Target, a nucleic acid binding protein from Caldicellulosiruptor (possibly just one domain of it): MIVVSNTTPIIAFAKINRLEILEYLFGRIYISEGVYKELISNKKFIFEIEQITKSSFIIVKEAKNRLAVELIQKMHGLNMGESESIILFKELGGDLLIMDEKKGRKVASSLDIELTGTLGILLKAKQEGIIIELKPILEKLIESNIRISHELYKEILKSANEMF

Starting design, an 86-residue minibinder: MSLSDAFSGMSSSSRKIWKKIFKYLKDYLEAKRSGNKSKASKAASKFLKEVLKVENDEESQKQLKEILKYLDDSDIDDIIDELEKI

In silico complex, binder last:
């Protein structure tokens, strides 16, 4: 299984100190050089960066078709990380793309790319017994300034049998 | 060099593929000119699907580079007029 990730899901799992969930579920994940640069360049996330750089299951690869990356950026208005993640996914013959941003997910879906996100991964982690309760994890994400809409919060807790 | 000149110089098999690419580029530009964001997004996705099918060789990269330059440098009306010749 070849899994590619964008920036935001990796930051989310690093902020709650649960990057190991990604390794357990997927074994290895691939990120573009642009995603890696974005992850390690933000000095306000020093502890998150330390977790990420120590994670040998996160493999950095170059998206080689630079003109296609630029075309996605110009025509769909996606950022570098999103655009590189989509192209790297295609270059590796990827099976699953981890992306949270609504615009990037819409573009990836239009290119017939199989998607998941941070919340889908957490639901799968509960189903596999990696986490016992999803609700405290969601609350840690919210406390870490990760936006979760009220509708999505309710829907994911309902799917996890934690809605009361 | 114009897009129609580049197209005319392609092999028969390349012209078949690139005719679709140029059609979807024209659709994208027309939708963008009319302010129709939904049509522009759909055309952009069709364009990218066809672009990702071309071989990653030197000639294909040259054509993609010309398209990028046209998107940056040219009047949309002039680009559409060129594409209508194809």
């Amino acid at each position: 299984m070849i899994v590619v990730s964008n920036t935001t899901p990796i930051i989310a799992f690093a902020k709650i100190n649960r990057l190991e969930i990604l390794e357990y579920l997927f074994g290895r994940i691939y990120i573009s050089e642009g995603v890696y640069k974005e992850l390690i360049s933000n000095k306000k996330f020093i502890f998150e960066i330390e977790q990420i750089t120590k994670s040998s299951f996160i493999i950095v690869k170059e998206a080689k078709n630079r003109l296609a990356v630029e075309l996605i950026q110009k025509m769909h208005g996606l950022n570098m990380g999103e655009s590189e993640s989509i192209i790297l996914f295609k270059e590796l013959g990827g099976d699953l793309l981890i992306m949270d941003e609504k615009k990037g997910r819409k573009v990836a879906s239009s290119l017939d790319i199989e998607l998941t996100g941070t919340l889908g991964i957490l639901l799968k982690a509960k189903q596999e017994g990696i986490i016992i309760e999803l609700k405290p994890i969601l609350e840690k994400l919210i406390e870490s300034n990760i936006r979760i809409s009220h509708e999505l919060y309710k829907e994911i807790l309902k799917s996890a049998n934690e809605m009361f | 060099m114009s897009l129609s000149d580049a197209f005319s110089g392609m092999s028969s098999s390349s012209r078949k593929i690139w005719k679709k690419i140029f059609k979807y580029l024209k659709d994208y530009l027309e939708a963008k000119r009319s302010g129709n964001k939904s049509k522009a997004s759909k055309a952009a996705s069709k364009f990218l699907k066809e672009v990702l099918k071309v071989e990653n060789d030197e000639e294909s990269q040259k054509q993609l580079k010309e398209i990028l330059k046209y998107l940056d440098d040219s009047d949309i009306d002039d680009i559409i007029d060129e594409l209508e010749k194809i």

The site is a mostly helical surface with a nonpolar middle, formed by the target's Leu67, Leu71, Ile72 and Met75. Around it lie Glu70, Lys74 and His76, and a second stretch of target chain contributes Ser110, Leu111 and Asp112. The binder meets this surface mainly through its third and fourth helices, with Tyr28 reaching in from the second.

Every structure and every effect on binding described here is computed, not measured. Each step mutates the parent sequence, meaning the best design so far, and is judged against it.

## Step 1: Ser41→Ala

Ser41, in the binder's third helix, only grazes the target's His76. Replacing it with alanine is predicted to be tolerated, with essentially no change, and the parent sequence is kept.

Alanine brushes His76 just as lightly, while the binder's Leu71 picks up a contact with the target's Met75. The serine hydroxyl apparently contributes little at this edge of the interface.

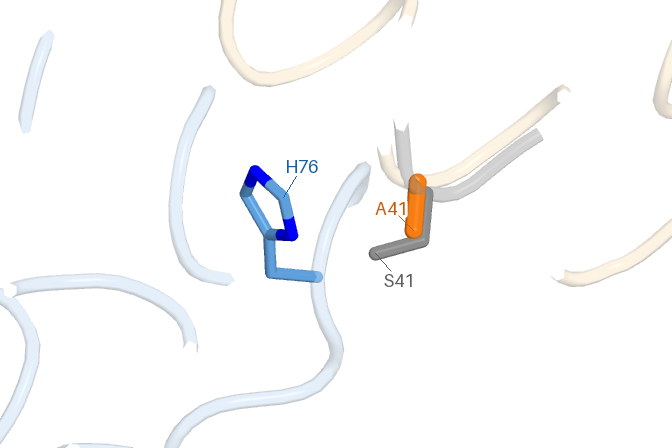
Ser41→Ala beside the target's His76, with the old side chain in gray, the new one in orange and target residues in blue. Here and below, any dashes link polar atoms that lie close in one sampled model; the text goes by what most predictions agree on, which may be fewer bonds.

## Step 2: Lys49→Arg + Leu64→Phe

The binder's Lys49, in the third helix, lies against the target's Leu111 and forms a salt bridge with Asp112. Its Leu64, in the fourth helix, rests on the target's Leu67. Predicted affinity falls with this pair, so neither mutation is carried forward.

Arginine preserves both lysine interactions and adds a hydrogen bond to the backbone of the target's Ser110. Phenylalanine reaches the target's Leu71 as well as Leu67, and the binder's Asn56 and Gln61 engage the target's Asn65. These gains do not explain the decline, and this step alone cannot assign it to either mutation.

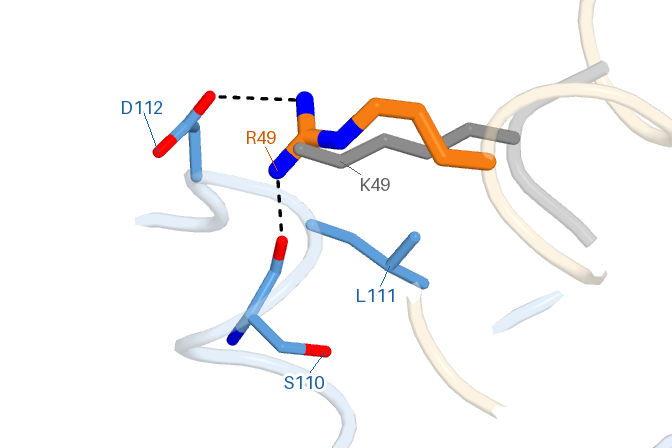
Lys49→Arg with the target's Ser110, Leu111 and Asp112.

## Step 3: Asn56→Gly

Asn56 sits in the loop between the binder's third and fourth helices and has no lasting contact with the target. The glycine variant is predicted to bind about as well as the parent sequence, which stays in place.

Glycine makes no stable contact either. It generally gives a loop more freedom, but that seems to matter little here.

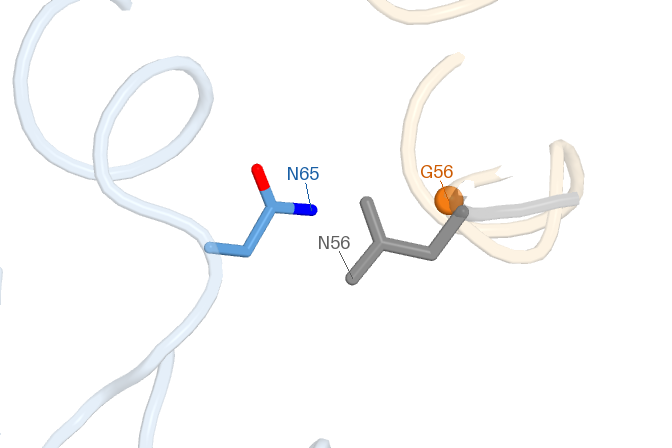
Asn56→Gly, shown with the target's Asn65.

## Step 4: Leu64→Phe

Here the binder's Leu64, which leans on the target's Leu67, is mutated on its own. The change is predicted to be severely damaging and is discarded.

The ring again spans the target's Leu67 and Leu71, and the binder's Asn56 again meets Asn65. Touching more of the target is evidently not the same as fitting it: a rigid, flat ring may sit less comfortably between the helices than branched leucine. The milder loss in step 2 suggests that Arg49 offsets part of the cost, although that does not show it would help alone.

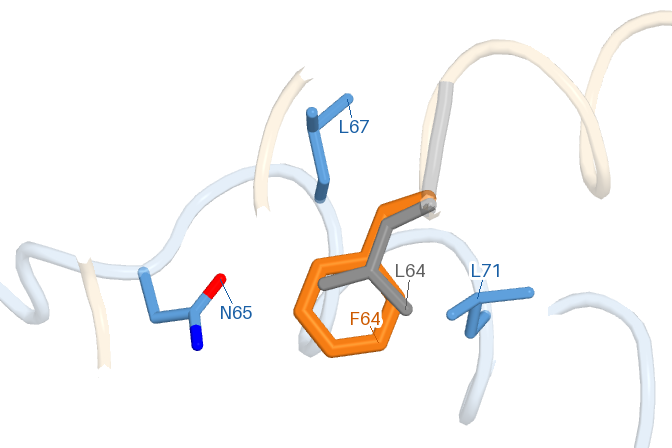
Leu64→Phe with the target's Asn65, Leu67 and Leu71.

## Step 5: Ser41→Lys + Leu68→Phe

The binder's Ser41 is at the fringe, near the target's His76. Its Leu68 is central, lying from the fourth helix across the target's Leu67, Glu70, Leu71 and Lys74. Predicted affinity falls sharply, and the parent sequence stands.

Lysine still only skims His76, and phenylalanine keeps the leucine's partners. Nearby, however, the binder's Gln61 and Leu64 lose the target's Leu67, while its Val51 and Leu52 gain Leu71 and Leu111, respectively. The larger ring may prop the fourth helix away from the surface, though a cost from the lysine cannot be excluded.

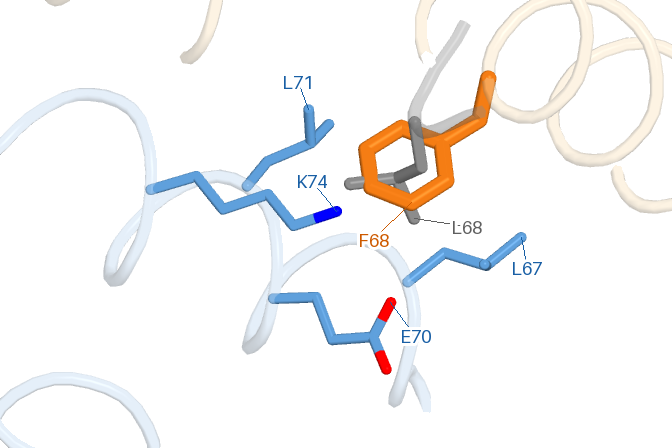
Leu68→Phe with the target's Leu67, Glu70, Leu71 and Lys74.

## Step 6: Phe47→Asn + Asp72→Asn

Phe47, in the binder's third helix, covers the target's Leu71 and Met75. Asp72, in its fourth, forms a salt bridge with the target's Lys74. The double mutant is predicted to bind much worse and is dropped.

Asn47 retains Met75 but not Leu71, and Asn72 trades the salt bridge for hydrogen bonds to the target's Glu70 and Lys74. The binder's Lys49–Asp112 bridge to the target and its Gln61 contact also disappear, despite new contacts from its Ala44 and Val51. A polar amide on a greasy surface and the loss of charge pairing are both plausible causes.

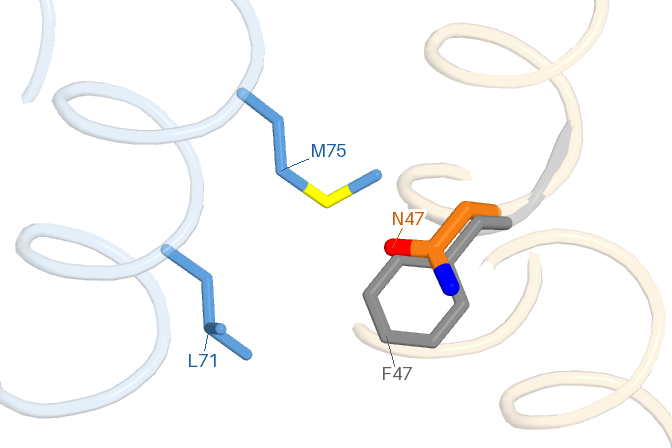
Phe47→Asn with the target's Leu71 and Met75.

## Step 7: Gln61→His + Leu64→Ala

These two binder residues lie a turn apart on the fourth helix, and both contact the target's Leu67. Mutating them together brings a large fall in predicted affinity, so both revert.

Histidine leaves Leu67 and makes only glancing contact with the target's Lys64, Asn65 and Arg66. Alanine still touches Leu67, but offers far less nonpolar surface. The binder's Trp18 and Val51 move onto that leucine, while its Ala44 loses the target's Met75. Thinning the original cover over Leu67 probably makes the binder settle differently.

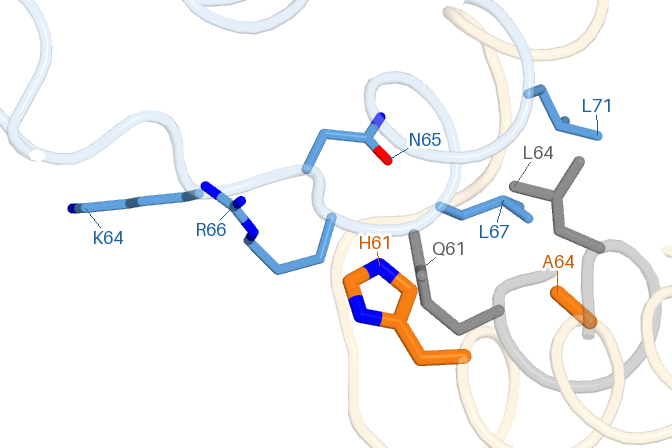
Gln61→His + Leu64→Ala with the target's Lys64, Asn65, Arg66, Leu67 and Leu71.

## Step 8: Ile67→Tyr + Asp72→Thr

In the binder's fourth helix, Ile67 just brushes the target's Leu71, and Asp72 pairs with the target's Lys74. This combination is predicted to be damaging, and the parent sequence is unchanged.

Tyrosine finds no consistent partner on the target, and neutral threonine hardly reaches Lys74. The binder's Leu68 loses the target's Glu70 and Lys74, and its Gln61 loses Leu67, although its Val51 gains Leu71. The salt bridge may help hold this end of the helix down, but the tyrosine could also disturb the binder's own packing.

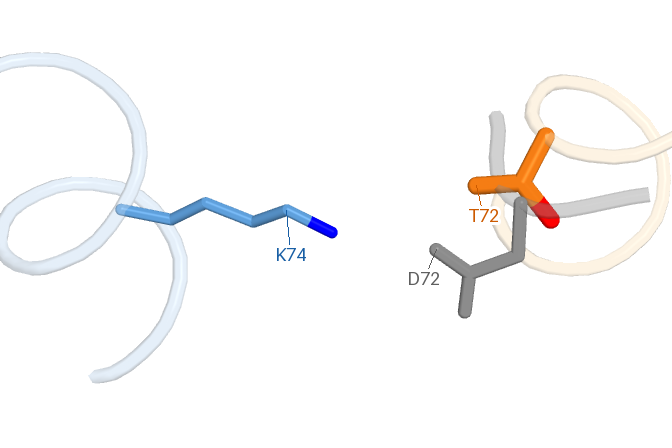
Asp72→Thr near the target's Lys74, with the old binder superimposed on the new pose.

## Step 9: Phe47→Trp

The binder's Phe47 lies over the target's Leu71 and Met75. With tryptophan in its place, the design is predicted to bind far worse, and the mutation is not kept.

The larger ring extends to the target's Ile72 and His76, but the whole binder shifts. Its Tyr28 loses the target's Met75, and its Ala44 loses both Met75 and His76, as its Trp18, Phe22 and Leu25 come into contact instead. Tryptophan seems too large for the original arrangement. Taken with step 6, this suggests that position 47 needs a nonpolar side chain of about phenylalanine's size.

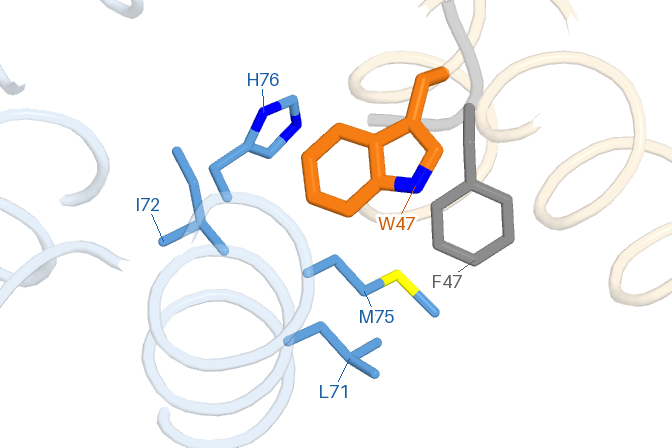
Phe47→Trp with the target's Leu71, Ile72, Met75 and His76.

## Step 10: Lys49→Tyr + Ile67→Trp

The binder's Lys49 touches the target's Leu111 and pairs with Asp112, while its Ile67 makes slight contact with the target's Leu71. Predicted affinity falls steeply, and the pair is set aside.

Tyrosine keeps the Leu111 contact but has no positive charge to offer Asp112. Tryptophan, like tyrosine at position 67 earlier, fails to engage the target. The missing salt bridge is a likely cost, though it cannot be separated from the effect of the added bulk at 67.

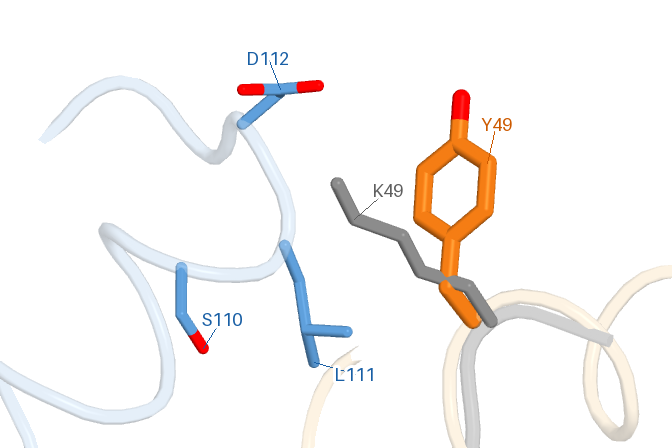
Lys49→Tyr with the target's Ser110, Leu111 and Asp112.

## Step 11: Leu64→Phe + Leu68→Phe

Both binder leucines contact the target's Leu67, and Leu68 also meets Glu70, Leu71 and Lys74. Making both aromatic is predicted to be highly damaging, so the leucines remain.

Phe64 reaches the target's Leu67 and Leu71, while Phe68 gives up Leu67 and keeps its other partners. Rings on successive turns may crowd each other. Phe64 alone already carries a large predicted penalty, so the share due to Phe68 is uncertain, but it provides no rescue.

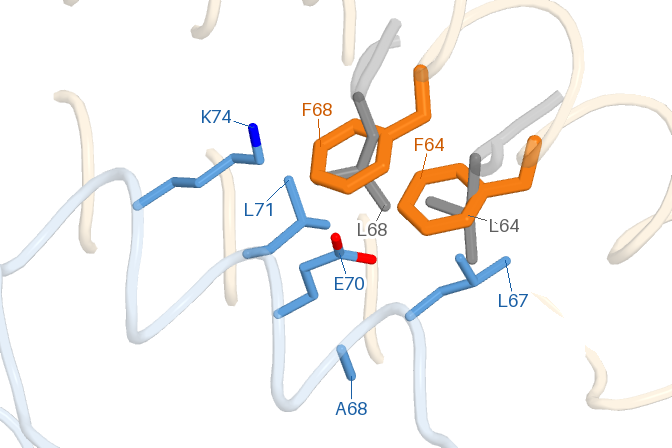
Leu64→Phe + Leu68→Phe with the target's Leu67, Ala68, Glu70, Leu71 and Lys74.

## Step 12: Ala44→Leu + Lys65→His

Ala44, in the binder's third helix, nestles against the target's Met75 and His76. Lys65, in its fourth, runs alongside the target's Leu67. The variant is predicted to bind much worse than the parent sequence and goes no further.

Leucine keeps the alanine's partners, whereas histidine makes only faint contact with Leu67. The target's Leu71 loses the binder's Phe47 and gains its Val51 and Leu64, and the binder's Leu68 slips off Leu67. Leucine may act as a wedge where a methyl group suffices, and histidine may lack lysine's flexible reach. Either could be responsible.

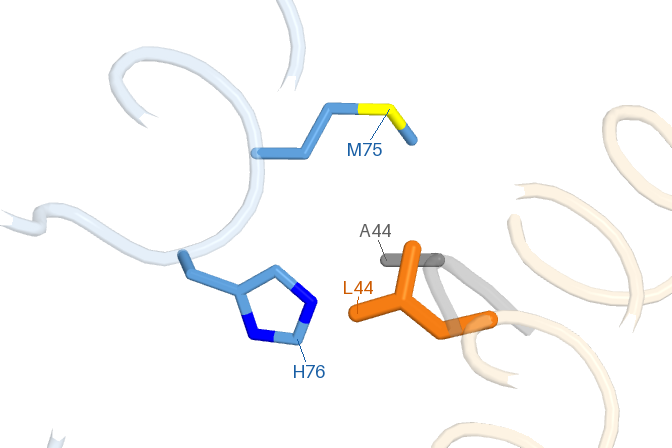
Ala44→Leu with the target's Met75 and His76.

## Step 13: Leu64→Ser

This step returns to the binder's Leu64 and its contact with the target's Leu67. Serine causes a large drop in predicted affinity and is not adopted.

The small, polar side chain still touches Leu67, but the binder's Gln61 no longer does, and its Ala44 separates from the target's Met75 and His76. As in step 7, the binder's Trp18 and Val51 move in. With larger and smaller replacements both faring poorly, leucine's particular size and shape appear to set how the binder sits.

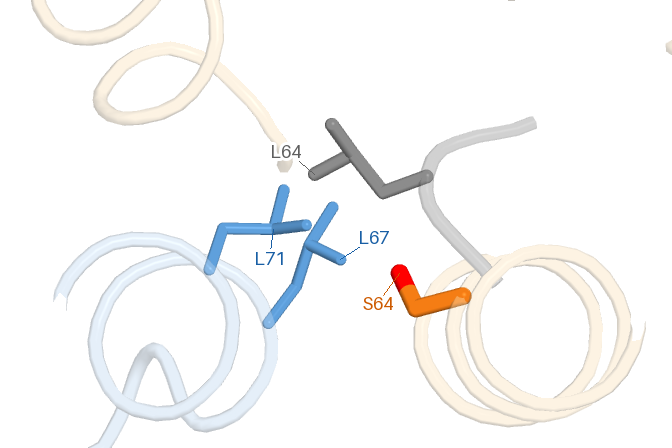
Leu64→Ser with the target's Leu67 and Leu71.

## Step 14: Leu52→Phe

Leu52, late in the binder's third helix, comes only just within reach of the target's Ala68, Ile87 and Lys90. With phenylalanine, predicted affinity rises, and this design becomes the parent sequence.

The ring settles against the target's Ile87, Lys90 and Leu111. The branched side chains and the hydrocarbon stem of lysine all make suitable partners for an aromatic face. Unlike position 47 or 64, this position starts out loosely packed, so the extra volume probably fills available space.

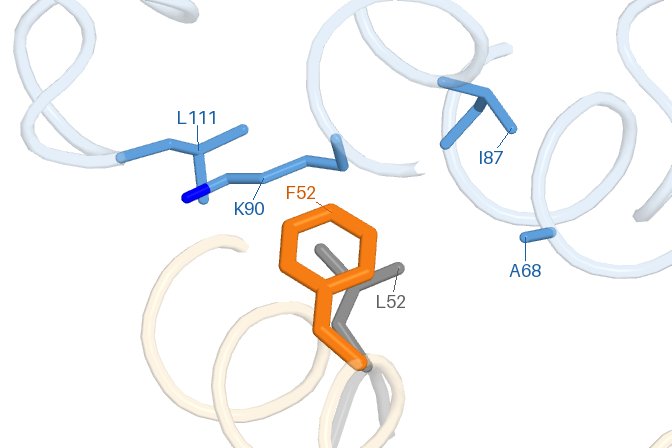
Leu52→Phe with the target's Ala68, Ile87, Lys90 and Leu111.

## Step 15: Ser8→Gly + Leu48→Met

Ser8 lies in a loop near the binder's N-terminus, without persistent target contact. In the parent sequence, which now carries Phe52, the third helix's Leu48 rests on the target's Ile72. The pair is predicted to be advantageous, and both mutations are carried forward.

Methionine contacts the target's Ala68 and Leu71 as well as Ile72, and the binder's Ser45 gains a backbone hydrogen bond with the target's His76. Gly8 remains uninvolved. A flexible, unbranched side chain adapting to the nonpolar surface is the likelier explanation, although neither mutation is tested alone.

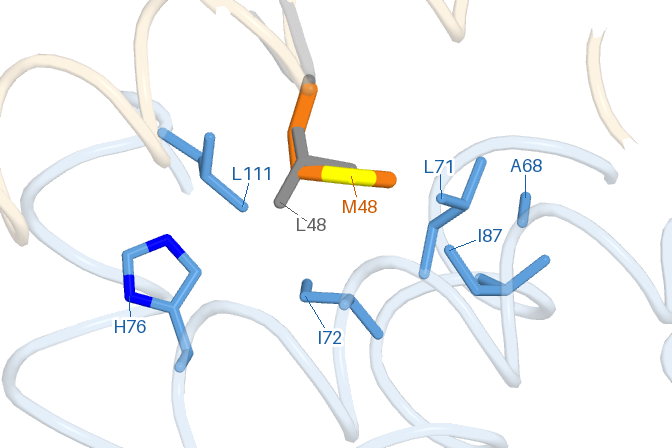
Leu48→Met with the target's Ala68, Leu71, Ile72, His76, Ile87 and Leu111.

## The final design

The best design combines Ser8→Gly + Leu48→Met + Leu52→Phe. It is predicted to bind far better than the starting design, and its interface is modelled with confidence.

Final sequence: MSLSDAFGGMSSSSRKIWKKIFKYLKDYLEAKRSGNKSKASKAASKFMKEVFKVENDEESQKQLKEILKYLDDSDIDDIIDELEKI

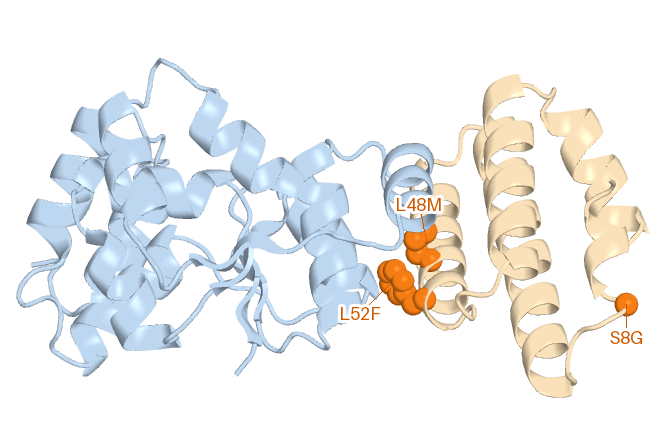
The whole final complex, with the target in pale blue, the binder in pale orange and side chains that differ from the start as orange spheres.

## What this target wants from a binder

The predictions favor a closely fitted nonpolar core. On the binder's third helix, this means small Ala44 against the target's Met75 and His76, Phe47 over Leu71 and Met75, flexible Met48 across Ala68, Leu71 and Ile72, and aromatic Phe52 against Ile87, Lys90 and Leu111. On the fourth helix, they favor leucines at 64 and 68, with the long side chains of Gln61 and Lys65 helping to cover the target's Leu67. The binder's Tyr28, Val51 and Leu71 complete the nonpolar contact.

At the rim, the modelled interface pairs a positive residue at binder position 49 with the target's Asp112 and a negative one at 72 with Lys74, while the binder's Ser45 hydrogen-bonds to His76 and Ser110. Every variant that removes either charge is predicted to bind worse, though each carries a second mutation.

The predictions argue most directly against tryptophan at binder position 47 and against phenylalanine or serine at 64. Paired mutations also caution against a polar residue at 47, extra bulk at 44, aromatic rings at 67 or 68, and histidine at 61 or 65. Added size looks most promising where a side chain falls just short of a nonpolar patch, and risky where the fit is already close.